Interviewer: The target is 7-carboxy-7-deazaguanine synthase (QueE) from Hyperthermus butylicus: MSRSARRKTSALNTVLRVVEVFASIQGEGPFTGTYSVFVRLAGCNLRCPFCDTRYAWSLEAGKPLGVEELVEEIARYEPSLVVITGGEPLLQRHPLNSLVEGLESLGLRVQLETNGILPAPARDEQLWRVYHVVSPKDVPVRVPGAKLHPSWVDYARATGRAWFKFLVANEQHVREVAEYVAKLGIPRSRVYIMPLTPEKLDMKELLELHSRIASLAVKWRLNFSPRLHLLVQLP

The starting minibinder is: SPEDVIREIDETLAKVWELTAKALEAARRGNLEEAARYLREALELMRKAAELARRIGHEELEREIRWYIELIERLIEIIREQRE

Designer: Every structure and binding outcome here is predicted rather than measured.

Interviewer: The first candidate is W67E/L71F, both in the binder's third helix. How does it fare?

Designer: It is a far poorer predicted binder, so the starting design remains the incumbent. Binder Trp67 rests against target Cys44 and Trp57, whereas glutamate finds no lasting partner here. Phenylalanine at 71 keeps leucine's contacts with target Leu59 and Leu91 but loses Asn45. Binder Tyr68 also moves its hydrogen bond from the backbone of target Arg47 to that of Asn45, suggesting a shifted fit.

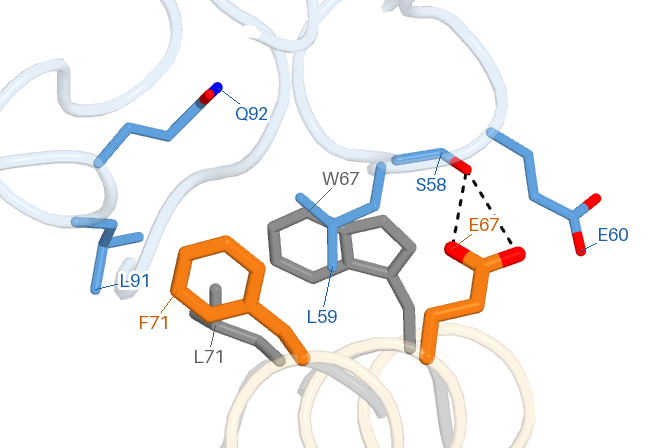
W67E/L71F near target Leu59, Glu60 and Leu91, with the old binder overlaid on the new pose, old side chains in gray, new ones in orange and target residues in blue. Throughout, dashed lines are the polar contacts of just the one model drawn; the text goes by what most predictions agree on, which may be fewer bonds.

Interviewer: What about L24Y/W67E?

Designer: Predicted binding is about level, and the incumbent stays. In the first helix, Leu24 lies against target Leu91, while tyrosine meets Arg93 instead. This time binder Glu67 forms a salt bridge with target Arg47. The edits may each be neutral, or they may cancel.

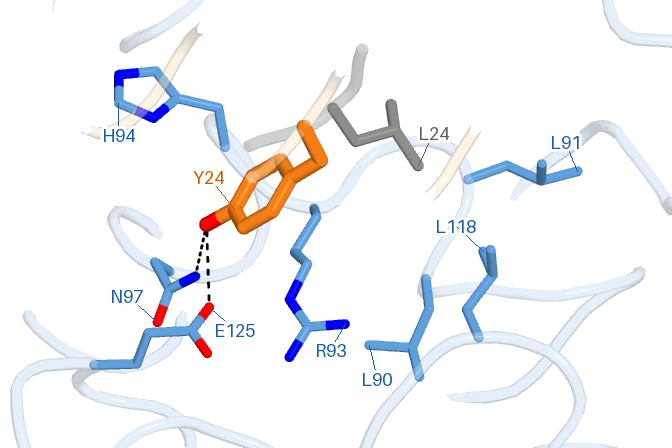
L24Y near target Leu91, Arg93, His94 and Leu118.

Interviewer: And W67E/L75Y?

Designer: That is a better predicted binder and becomes the incumbent. Binder Glu67 again trades tryptophan's packing for a pairing with the target's positively charged Arg47. Farther along the third helix, Tyr75 replaces leucine's contact with target Leu59 with a hydrogen bond to the backbone of Leu91. Either polar interaction could contribute.

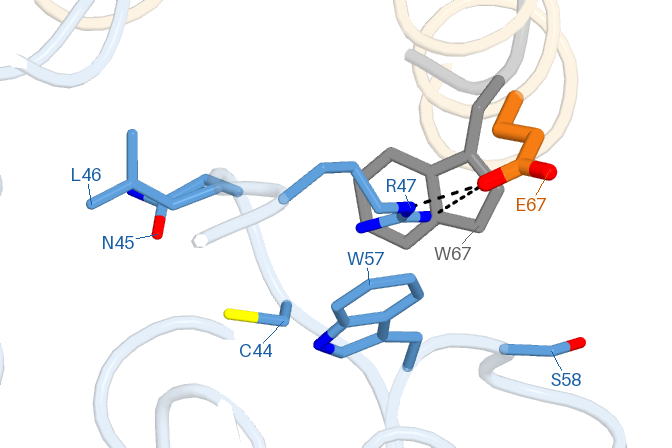
W67E beside target Cys44, Arg47 and Trp57.

Interviewer: From there, what does Y75L/Q82L do?

Designer: It probably hurts predicted binding, so neither edit is kept. Binder Leu75 has no hydroxyl to bond with the target backbone and makes no consistent contact. Near the binder's end, position 82 touches target Leu12 as either glutamine or leucine, so the greasier side chain seems to offer little compensation.

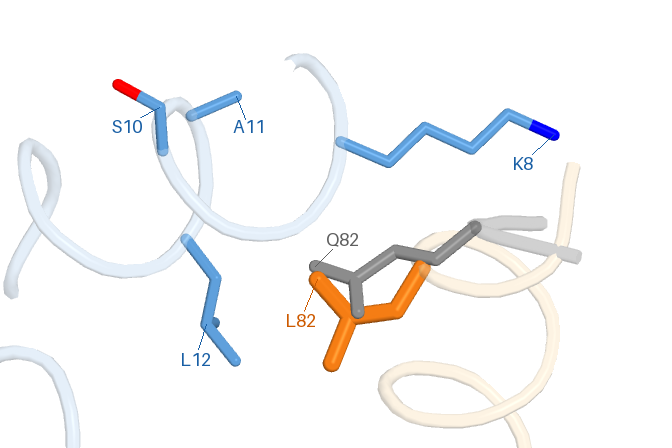
Q82L near target Lys8, Ala11 and Leu12.

Interviewer: How about W17F/Y75L?

Designer: The pair is expected to hurt badly and is dropped. In the first helix, Trp17 sits against target Asn45 and Ile117 and hydrogen-bonds to the Asn45 backbone. Phenylalanine keeps those neighbours and adds target Leu46 and Gly145, but it lacks the ring NH for that bond. The binder's Tyr75 bond goes too, along with packing against target Pro144, Arg47 and Leu12. I suspect losing tryptophan matters, although that edit is not isolated.

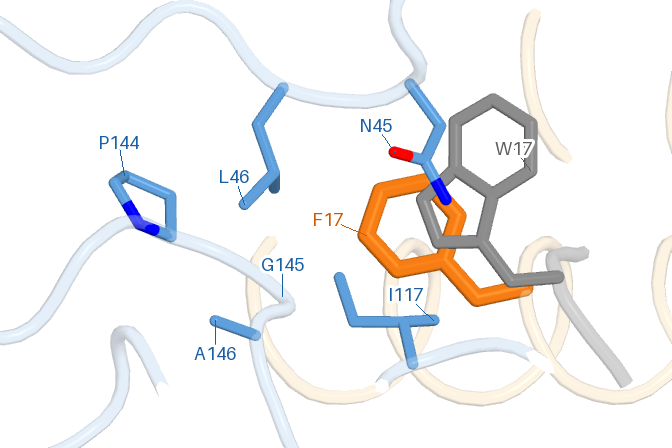
W17F among target Asn45, Leu46, Ile117 and Gly145.

Interviewer: What happens with T20I/Y75L?

Designer: It is a slightly better predicted binder and takes over as incumbent, carrying T20I/W67E relative to the start. Thr20, in the first helix, only grazes target Leu91, while isoleucine also brushes Leu118. Binder Leu75 gives up the hydrogen bond for faint contact with target Leu59 and Leu91. A nonpolar residue at 20 may suit these leucines, but such light contacts explain little.

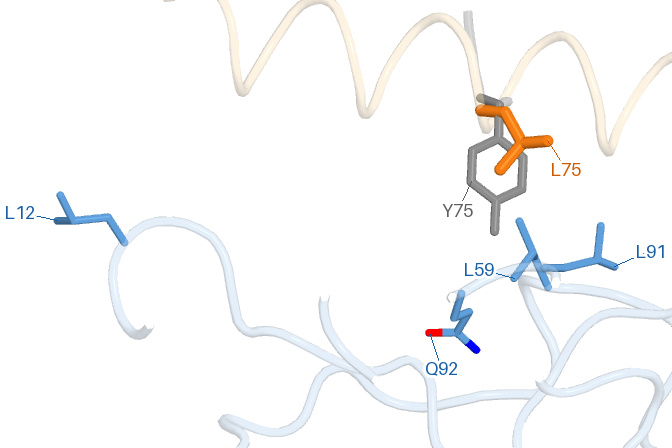
Y75L near target Leu12, Leu59 and Leu91.

Interviewer: And W17T/L24Y/R28K/Y68M?

Designer: Predicted binding is far poorer, and the incumbent stands. No reliable pose emerges, so I can only describe what is removed. Besides the binder's Trp17 and Leu24 contacts, there is Arg28, which forms a salt bridge with target Asp124. There is also Tyr68, which lies along target Asn45, Leu46 and Arg47 and bonds to the Arg47 backbone. No single edit can take the blame.

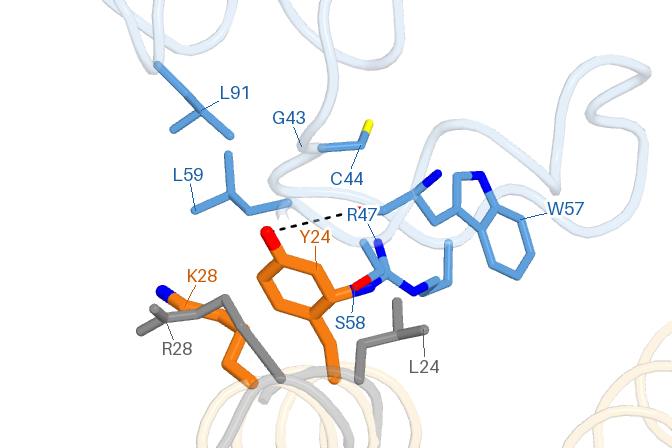
L24Y/R28K with the old binder overlaid on the new pose, near target Cys44, Arg47, Trp57 and Leu59.

Interviewer: How does I20T/R74M compare?

Designer: It is expected to hurt slightly and is not carried forward. In the third helix, Arg74 pairs with target Glu60 but sits near the similarly charged Arg17. Methionine still contacts target Leu59 and Glu60, removing both the possible repulsion and the salt bridge. Binder Thr20 loses the light touch on target Leu118, so either edit could account for the dip.

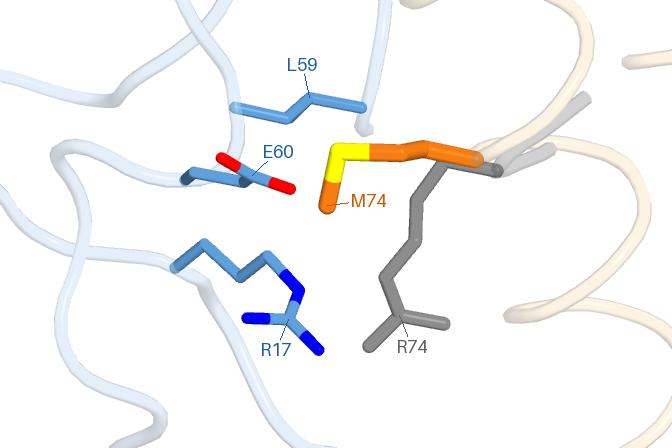
R74M beside target Arg17, Leu59 and Glu60.

Interviewer: What about I20T/A21V?

Designer: This candidate is a far poorer predicted binder and is set aside. Binder Ala21 fits against target Pro119, and valine reaches Leu118 as well. However, binder Thr20 has no stable contact, and Arg28 comes away from target Glu125. Since the previous candidate shares I20T and slips only slightly, I infer that branched valine may be too bulky here.

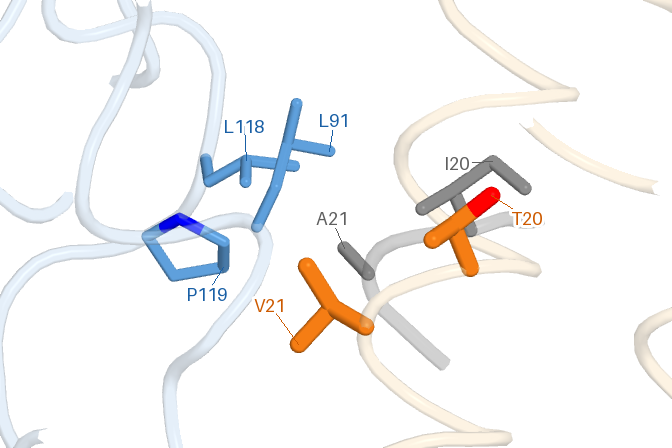
I20T/A21V near target Leu91, Leu118 and Pro119.

Interviewer: Next is I20V/A27E/A36E/L39Q/Q82D. What is the prediction?

Designer: Together the edits are expected to help slightly, giving a new incumbent. Binder Val20 skims target Leu91, and Glu27 gains marginal contact with target Leu12 and His94. Binder Asp82 settles against target Leu12, where glutamine only brushed Asn13, and binder Leu24 adds target Arg93. Positions 36 and 39, in the second helix, have no steady target partner before or after. The contacts do not single out a cause.

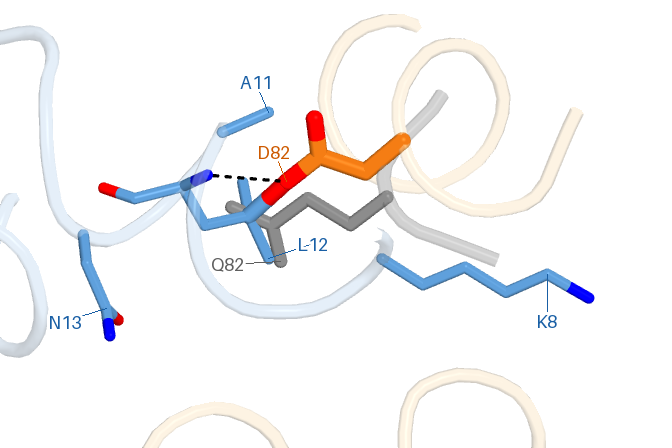
Q82D near target Lys8, Leu12 and Asn13.

Interviewer: And A14E/E64Q/D82Q?

Designer: Expected binding hardly moves, so the incumbent holds. Unlike alanine, Glu14 in the first helix reaches the target, forming a salt bridge with Arg142 and touching Gly145 and Lys147. Binder Gln64 lies against target Arg47 as glutamate does, while binder Gln82 leaves target Leu12 and grazes His94. Elsewhere, polar links to target Asn45 and Asp124 appear as packing on Arg93 and Pro144 disappears, perhaps balancing out.

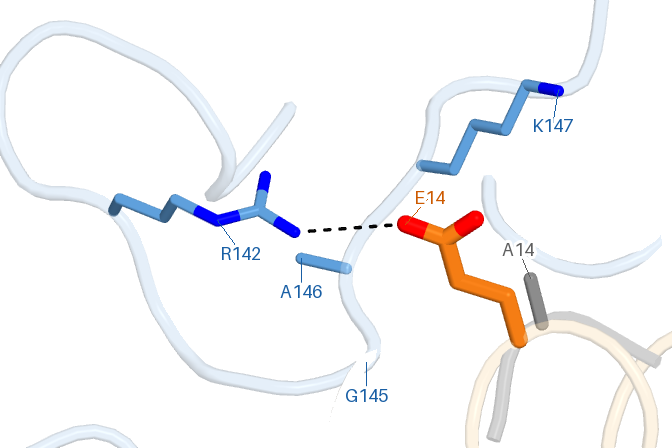
A14E beside target Arg142, Gly145 and Lys147.

Interviewer: What does E64Q/D82Q do alone?

Designer: It is neither a better nor a poorer predicted binder, and is not adopted. Binder Gln64 keeps target Arg47, Gln82 meets target Leu12 and Asn13, and binder Glu27 gains a hydrogen bond to that asparagine. The negative charges at 64 and 82 look dispensable. Comparison with the previous candidate also suggests that A14E adds little, despite its salt bridge.

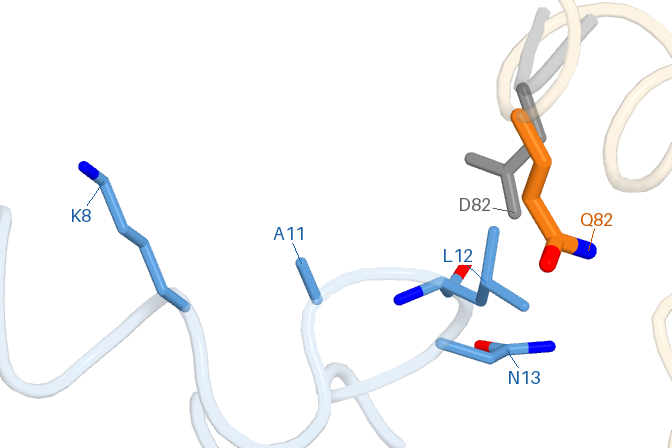
D82Q near target Ala11, Leu12 and Asn13.

Interviewer: How about L71R?

Designer: That edit alone makes a far poorer predicted binder, leaving the incumbent in place. Binder Leu71 nestles against target Leu59 and Leu91, whereas the arginine version has no dependable pose. A long, charged side chain is probably costly to bury against this hydrophobic patch.

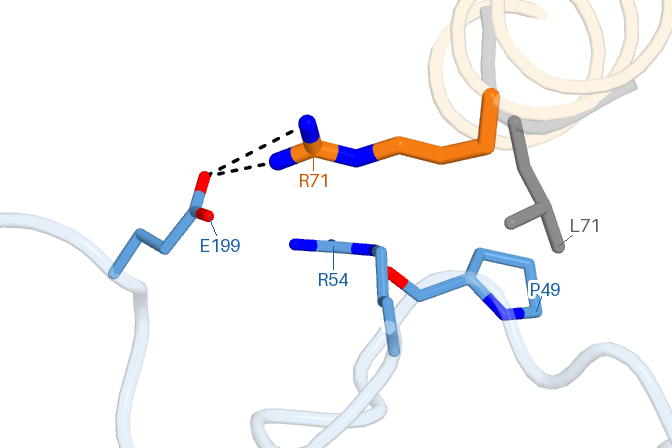
L71R with the old binder overlaid on the new pose, near target Pro49, Arg54 and Glu199.

Interviewer: And N31K/E34K?

Designer: The prediction is essentially unchanged, so the edits are not kept. Binder position 31 lies in a loop and 34 in the second helix, and neither engages the target before or after. Contacts shift elsewhere, with target Asn45 and Asp124 gaining polar links and Arg93 and Pro144 losing some packing, but the added positive charge seems tolerated.

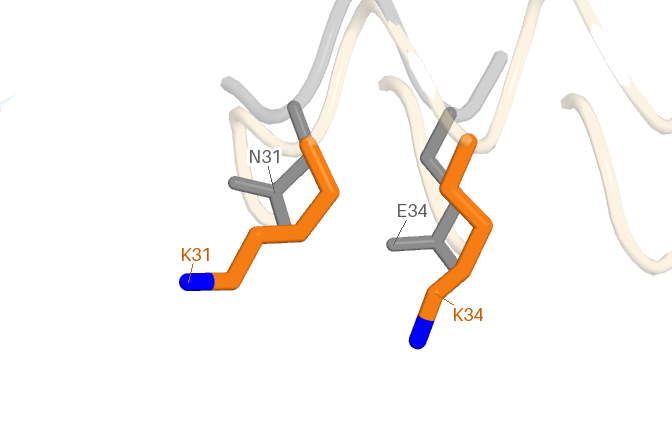
N31K/E34K, with no target residue close enough to draw.

Interviewer: Which design comes out best overall?

Designer: The incumbent, carrying T20V/A27E/A36E/L39Q/W67E/Q82D, is a far better predicted binder than the start and has a confidently modelled interface: SPEDVIREIDETLAKVWELVAKALEAERRGNLEEAERYQREALELMRKAAELARRIGHEELEREIREYIELIERLIEIIREDRE

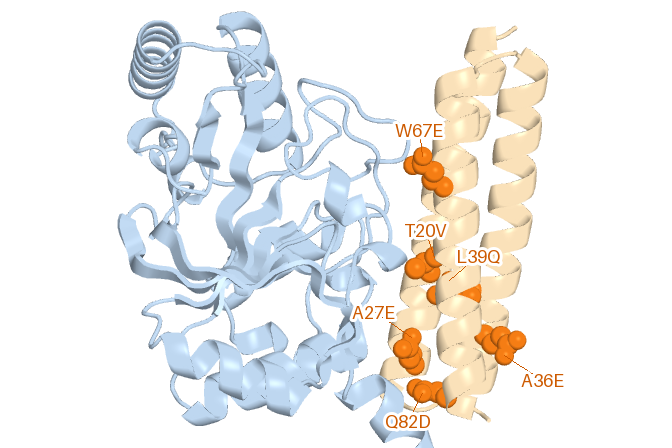
The final complex, with the target pale blue, the binder pale orange and side chains that differ from the start as orange spheres.

Interviewer: So what does this target want from a binder?

Designer: The predictions favor an interface carried by the first and third helices. On the first, that means large, aromatic Trp17 against target Asn45 and Ile117, small Ala21 against target Pro119, nonpolar Leu24 against target Leu91, and positive Arg28 paired with target Asp124. Binder Asp10 and Leu13, never edited, hold the target loop around Gly145.

On the third, they favor acidic Glu67 beside target Arg47, Tyr68 with its hydroxyl on that arginine's backbone, aliphatic Leu71 against target Leu59 and Leu91, and perhaps Arg74 opposite target Glu60. Binder positions 14, 31, 34, 64 and 82 appear more forgiving.

The clearest thing to avoid is arginine at binder position 71. Phenylalanine there, extra bulk at 21 and replacing Trp17 also look unfavorable for predicted binding, though those lessons rest on combined edits.